# Reading a minibinder interface on a bacterial VOC domain-containing protein

The binder covers a patch of strands and adjoining proline-rich loops on its target, a bacterial VOC domain-containing protein.

Target sequence: MSTAFVKLLVTDLPRSLAFYEALGFERTQSEPPFVRLQWAGAVDVYLVAPPAQLQLEGRRGLGVLVGIRVEGPSGLDELLLRAQAQGAPVEGPAVQPWHTREVVVTDPDGYRLNFIEPA

Starting minibinder, 74 residues: DDDDDAAADAAVIKLFLILLNLQDGNGNPIDPKDVDVRLYDKDGRSISLNAASAFRFLRTEEASKLSSFEVRVR

Computed backbone of the complex, before any changes:
């Protein structure tokens, strides 16, 4: 059975890699042009550097949220501090009617990461 | 000359998207070493690469010469 994953085409692969590692993603493989990242041993995210002929324009994350569940009593707060230290746009923290506490972090290309913990 | 550039650009983008989406029977990304790529220029000259090398080639100036390609999973 296949596990879901996401591939993100990025304008500047070294910049994106540093950003995702600073948030807490773990690099598990680097094969050009792919960099495979995981959150807590799961949640596969691939960063991909496309050829120049495939133009990447604007902020590309509108309409999509990548949901990531965060574990531990201070996990979301620590994630929030790391995102703020990167200067990333952050929405939240917000408590939702369905009993979650959530933060949305926007990466350098505009991809949106929705970090979620039980409220 | 512009038509040749547009054709090469289209081949580069097409090959990139094919390689990006290759998966094994379980839907996992295929090991780049298990994918053979043959690249042709307009004169019919060719080189053979694995997928990882093909990804690197697509980012080089020589990619502008790409006319056609073949992809085979071992």
């Amino acid at each position: 059975m296949s596990t879901a994953f996401v591939k993100l085409l990025v304008t500047d692969l070294p910049r994106s890699l540093a950003f995702y590692e600073a948030l807490g993603f773990e690099r598990t493989q680097s094969e050009p042009p792919f960099v495979r990242l995981q959150w807590a041993g799961a949640v596969d995210v691939y960063l991909v550097a496309p050829p120049a002929q495939l133009q990447l324009e604007g902020r590309r994350g509108l309409g999509v949220l990548v949901g990531i569940r965060v574990e531990g009593p201070s996990g979301l707060d620590e994630l929030l501090l790391r995102a703020q230290a990167q200067g990333a746009p952050v929405e939240g923290p917000a408590v939702q009617p369905w009993h979650t506490r959530e933060v949305v972090v926007t990466d350098p290309d505009g991809y949106r990461l929705n970090f979620i913990e039980p409220a | 000359d512009d038509d040749d550039d547009a054709a090469a650009d289209a081949a580069v983008i097409k090959l990139f998207l094919i390689l990006l989406n290759l998966q094994d029977g379980n839907g996992n990304p295929i090991d780049p070493k298990d994918v053979d790529v043959r690249l042709y220029d307009k004169d019919g000259r060719s080189i053979s690469l694995n997928a990882a090398s093909a990804f690197r080639f697509l980012r080089t100036e020589e990619a502008s010469k790409l006319s056609s390609f073949e992809v085979r999973v071992r």

All structures and outcomes here come from comparing computed models, not from measurements. Each variant is made from the parent sequence, the best design so far, and its mutations carry forward only if it becomes the new parent. Residues belong to the binder unless marked as the target's.

## The first helix and the following loop

Leu20 touches target Phe34 and Val48, Phe55 touches target Pro33 and Phe34, and Asp31 has no regular partner. Does mutating leucine 20 to tyrosine, aspartate 31 to asparagine and phenylalanine 55 to leucine leave binding intact?

Yes, and predicted binding improves, making this the parent sequence. In a shifted pose, Tyr20 lies against target Lys7, Leu9 and Val48, and its backbone hydrogen-bonds to that lysine. Asn31 reaches target Gln29, while Leu55 keeps target Pro33. Broader coverage of the strands may explain the gain.

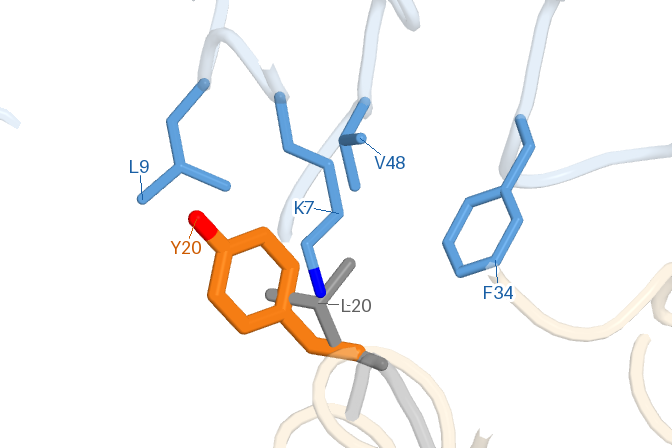
Leucine 20 (gray) to tyrosine (orange), with target Lys7, Leu9, Phe34 and Val48 (blue). The close-ups each come from a single predicted structure, whose polar contacts are dashed; the text goes by what most predictions agree on, which may be fewer bonds.

Pro29 rests on target Phe5, Lys7 and Tyr46, Ile30 grazes target Phe34, and Pro32 spans target Glu31 through Phe34. True or false: with proline 29 to isoleucine, isoleucine 30 to valine and proline 32 to isoleucine, the variant binds less well than the parent sequence?

True, it is predicted to bind far less well. Ile29 keeps the same partners, but Val30 has none and Ile32 loses target Pro32 and Pro33. The binder's prolines may hold its loop in shape.

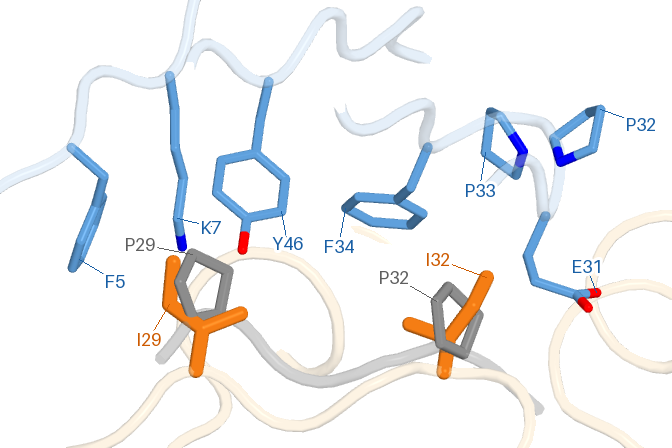
Prolines 29 and 32 to isoleucine, near target Phe5, Glu31, Phe34 and Tyr46.

Asp9 hydrogen-bonds to target Gln53, Asn28 touches target Met1, and Phe16 nestles among target Leu9, Pro33, Val48 through Pro51, and Leu54. Should a variant with aspartate 9 to histidine, phenylalanine 16 to valine and asparagine 28 to alanine bind worse?

Yes, far worse by prediction. No reliable pose emerges, but valine is plausibly too small to fill the ring's hydrophobic site.

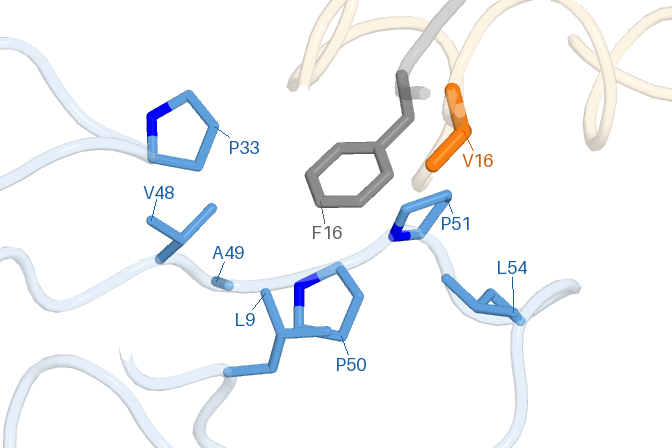
Phenylalanine 16 to valine, among target Leu9, Val48, Pro50, Pro51 and Leu54.

Tyr20 and Pro29 both contact the strands around target Lys7, while Thr60 makes no lasting contact. Does mutating tyrosine 20 to leucine, proline 29 to isoleucine and threonine 60 to serine impair binding?

Yes, modelled binding is impaired. The pose shifts, Leu20 lies against target Phe34 and Val48, and neither Ile29 nor Ser60 engages the target. Reduced strand coverage is a possible cause.

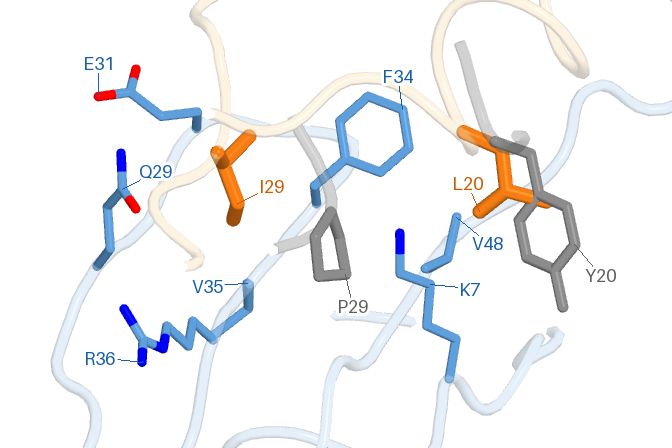
Tyrosine 20 to leucine and proline 29 to isoleucine, near target Lys7, Phe34 and Val48.

Asn31 touches target Gln29, and Pro32 covers target Glu31 through Phe34. Does mutating asparagine 31 to serine and proline 32 to isoleucine leave binding intact?

No, it impairs predicted binding. Ser31 and the Ile32 backbone both hydrogen-bond to target Glu31, but position 32 again loses the two target prolines. The added bonds apparently fail to make up for the altered fit.

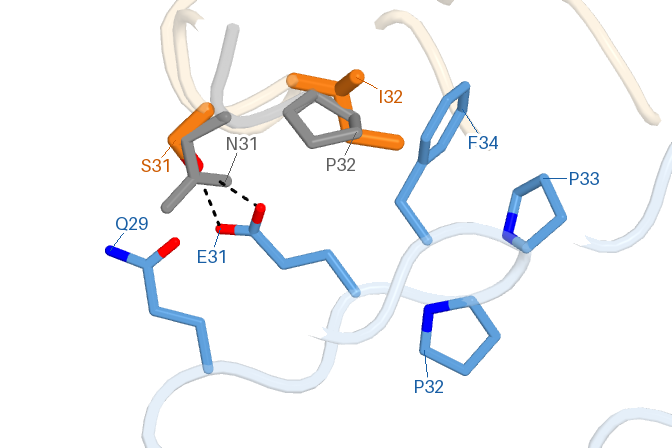
Asparagine 31 to serine and proline 32 to isoleucine, near target Gln29, Glu31 and Phe34.

## Both helices and the target's loops

Neither Leu58, in the second helix, nor nearby Thr60 consistently touches the target. True or false: with leucine 58 to isoleucine and threonine 60 to serine, the variant binds less well?

False; it is predicted to bind better and becomes the parent sequence. Ile58 meets target Pro51, while Ser60 stays free. Tyr20 and Arg56 gain hydrogen bonds to the backbone of target Lys7 and Pro32, respectively. Isoleucine's branching may seat the helix better, though neither mutation is tested alone.

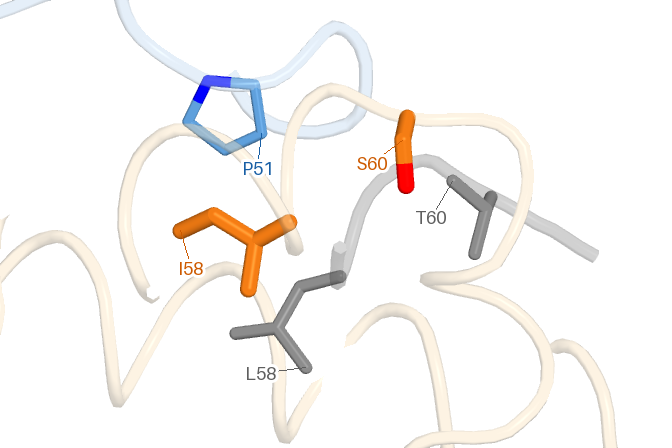
Leucine 58 to isoleucine and threonine 60 to serine, with target Pro51 and the old binder laid onto the new pose.

Asp5 has no regular partner, Asp9 hydrogen-bonds to target Gln53, and Gln23 brushes target Phe5. Should a variant with aspartate 5 to alanine, aspartate 9 to isoleucine and glutamine 23 to leucine bind worse?

No, it is expected to bind better, and it becomes the parent sequence. Ile9 leans on target Gln53 without the hydrogen bond, while contacts at positions 5 and 23 are unchanged. Removing two negative charges might help, but the contacts offer no clear explanation.

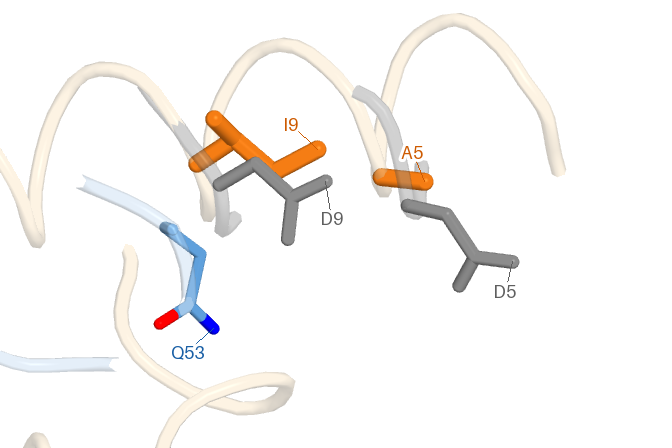
Aspartate 9 to isoleucine and aspartate 5 to alanine, with target Gln53.

Asn28 grazes target Phe5, Pro32 touches target Glu31 and Phe34, and Arg56 bonds to the backbone of target Pro32. Does mutating asparagine 28 to glutamine, proline 32 to phenylalanine and arginine 56 to aspartate impair binding?

Yes, predicted binding is severely impaired. Gln28 only skims the surface, Phe32 contacts target Pro33 and Phe34, and Asp56 disengages. Aspartate's side chain cannot donate arginine's hydrogen bond, which probably contributes.

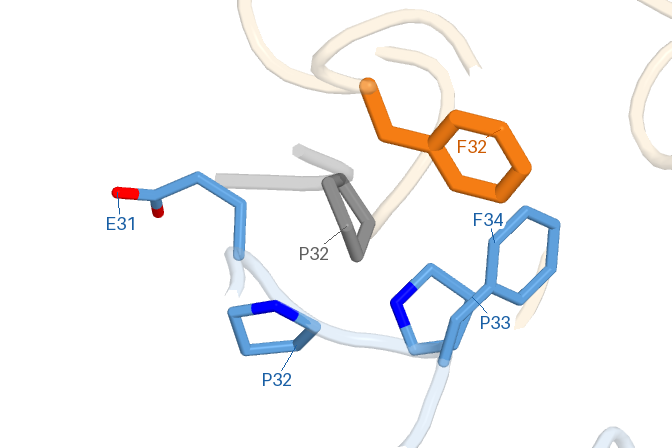
Proline 32 to phenylalanine, beside target Glu31 through Phe34.

Pro29 touches target Phe5 and Tyr46, and Leu55 touches target Pro33 and Phe34. Arg59 lies along target Pro33 and Ala49 through Pro51, bonding to the backbone of target Pro50. Does mutating proline 29 to glutamine, leucine 55 to lysine and arginine 59 to lysine leave binding intact?

No, computed binding falls sharply, with no dependable pose. Polar replacements may suit the aromatic patches poorly, and lysine lacks arginine's broad, flat tip.

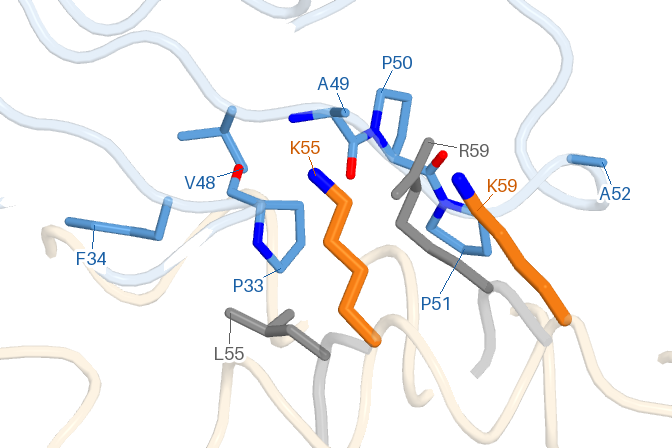
Leucine 55 and arginine 59 to lysine, laid onto the parent's pose near target Pro33, Phe34 and Pro50.

Ile9 touches target Gln53, while Arg59 bridges the two proline-rich target loops. True or false: with isoleucine 9 to valine and arginine 59 to glutamine, the variant binds less well?

True, far less well by prediction. Val9 keeps its partner. Gln59 touches target Pro33 and bonds to the backbone of target Ala49 and Pro50, but loses the packing along that loop. This suggests arginine supplies more than a hydrogen bond.

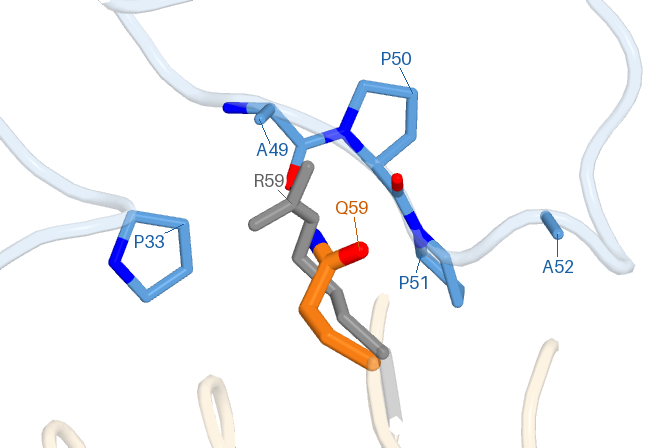
Arginine 59 to glutamine, near target Pro33, Ala49, Pro50 and Pro51.

## The binder's loop over the strands

Gly27 lightly touches target Phe5, and Asn31 rests on target Gln29. Should a variant with glycine 27 to arginine and asparagine 31 to glutamate bind worse?

Yes, it is expected to bind much worse. Arg27 finds no partner, Glu31 scarcely reaches target Gln29, and Pro29 leaves target Phe5 and Tyr46. Losing glycine's flexibility or adding negative charge near target Glu31 could displace the loop.

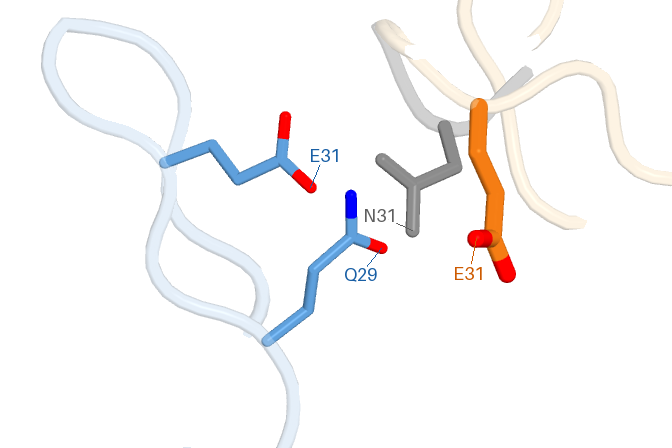
Asparagine 31 to glutamate, beside target Gln29 and Glu31.

Gly27 skims target Phe5, Pro29 sits on target Phe5 and Tyr46, and Leu55 covers target Pro33 and Phe34. Does mutating glycine 27 to methionine, proline 29 to leucine and leucine 55 to valine impair binding?

Yes, modelled binding is greatly impaired. Met27 reaches target Tyr46 and Val55 keeps both partners, but Leu29, Asn31 and Pro32 lose theirs. Loop shape seems more important than added hydrophobic bulk.

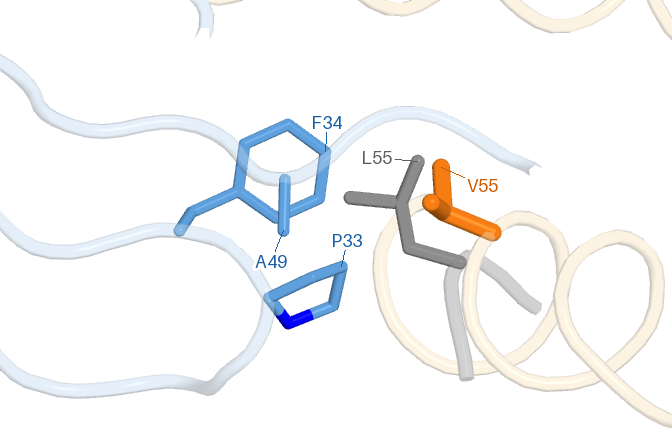
Leucine 55 to valine, near target Pro33, Phe34 and Ala49.

## The hydrophobic centre and its polar rim

Phe16 fills the site around target Leu9 and Val48, Lys33 forms a salt bridge with target Glu31, and Arg56 bonds to target Pro32. Does mutating phenylalanine 16 to tryptophan, lysine 33 to tyrosine and arginine 56 to methionine leave binding intact?

No, predicted binding is far weaker. Trp16 keeps the same neighbours, Tyr33 touches target Glu31 and Met56 touches target Pro33. The salt bridge and the bonds from positions 20 and 56 to the target's backbone disappear, which may explain the decline.

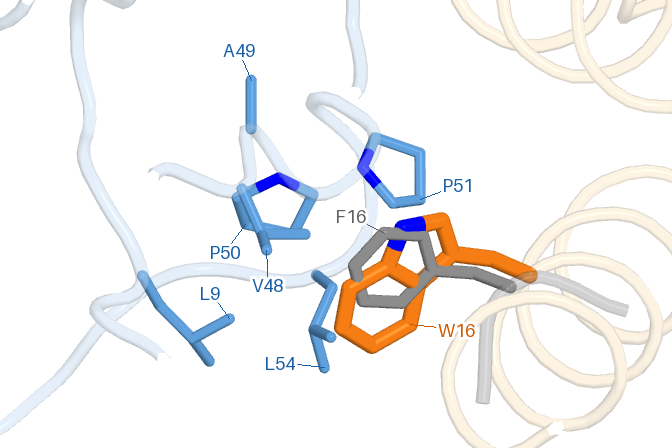
Phenylalanine 16 to tryptophan, among target Leu9, Val48, Pro50, Pro51 and Leu54.

Tyr20 makes two hydrogen bonds with target Lys7, Asn31 touches target Gln29, and Lys33 pairs with target Glu31. True or false: with tyrosine 20 to leucine, asparagine 31 to valine and lysine 33 to asparagine, the variant binds less well?

True, the predicted loss is large. In a shifted pose, Leu20 still touches target Leu9 and Val48 but hydrogen-bonds only through its own backbone, and Val31 and Asn33 detach. The missing polar links may help align the binder in the parent.

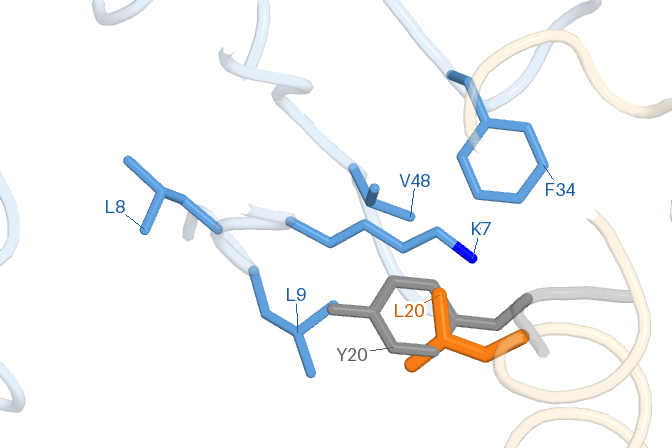
Tyrosine 20 to leucine, near target Lys7, Leu9, Phe34 and Val48.

Tyr20 covers target Lys7, Leu9 and Val48, while Pro32 meets target Glu31 and Phe34. Should a variant with tyrosine 20 to glutamine and proline 32 to leucine bind worse?

Yes, far worse in the prediction, with a pose too uncertain to read. Glutamine lacks tyrosine's aromatic face and leucine lacks proline's rigidity, so either could be responsible.

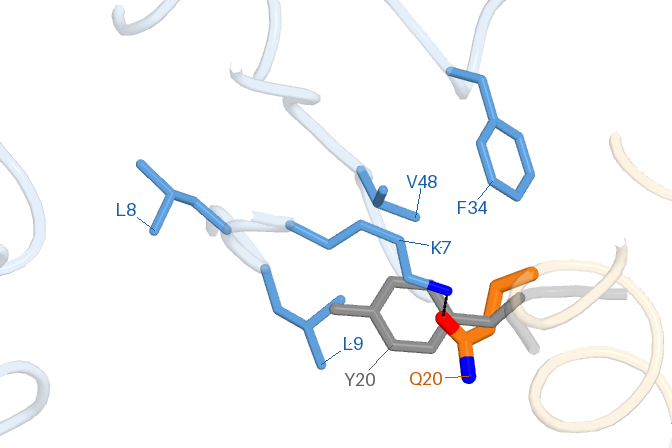
Tyrosine 20 to glutamine, near target Lys7, Leu9, Phe34 and Val48.

Ile13 touches target Gln53, while Arg56 and Arg59 bond to the backbone of target Pro32 and Pro50, respectively. Does mutating isoleucine 13 to tyrosine, arginine 56 to glycine and arginine 59 to leucine impair binding?

Yes, computed binding is badly impaired, and no trustworthy pose results. Removing both arginines may release the second helix from the target, and glycine could also destabilize it.

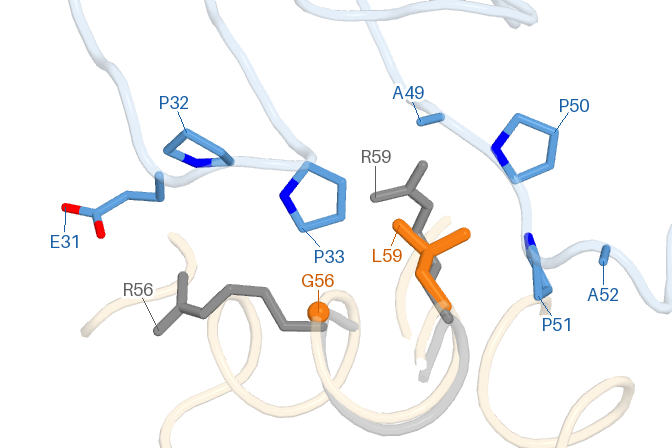
Arginine 56 to glycine and arginine 59 to leucine, near target Pro32, Pro33, Pro50 and Pro51.

Tyr20 bonds to the backbone of target Lys7, and Arg56 to that of target Pro32. Does mutating tyrosine 20 to leucine and arginine 56 to aspartate leave binding intact?

No, predicted binding drops steeply. The pose shifts, Leu20 retains only target Val48, and Asp56, Pro29 and Asn31 lose their contacts. Weakening an anchor on each helix probably lets the binder slip.

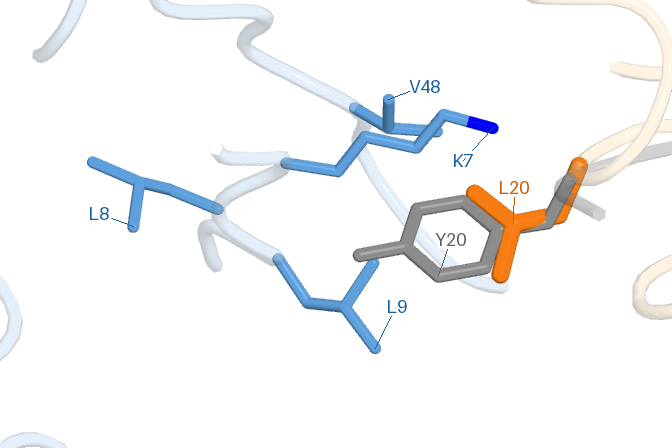
Tyrosine 20 to leucine, beside target Lys7, Leu8, Leu9 and Val48.

## The whole interface

The best design, predicted to bind far better than the start, carries Ala5, Ile9, Tyr20, Leu23, Asn31, Leu55, Ile58 and Ser60.

Final sequence: DDDDAAAAIAAVIKLFLILYNLLDGNGNPINPKDVDVRLYDKDGRSISLNAASALRFIRSEEASKLSSFEVRVR

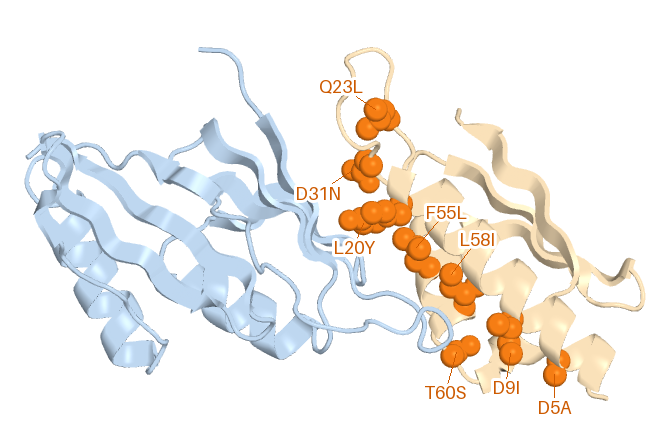
The final complex, with the target pale blue, the binder pale orange and the mutated side chains as orange spheres.

Because mutations come in groups, individual preferences remain inferences. On the first helix, the predictions favor aromatic side chains: Phe16 among target Leu9, Val48, Pro50, Pro51 and Leu54, and Tyr20 combining packing with hydrogen bonds to target Lys7. On the second, they favor aliphatic Leu55 and Ile58 against the target's prolines, with Arg56 and Arg59 bonding to the target's loop backbones. Between the helices, they favor Gly27, Pro29 and Pro32 for shape, Asn31 beside target Gln29, and positive Lys33 opposite target Glu31.

The predictions disfavor combinations that remove the aromatic rings at positions 16 or 20, replace either of those arginines or prolines, or break the salt bridge, even when a new contact appears in exchange.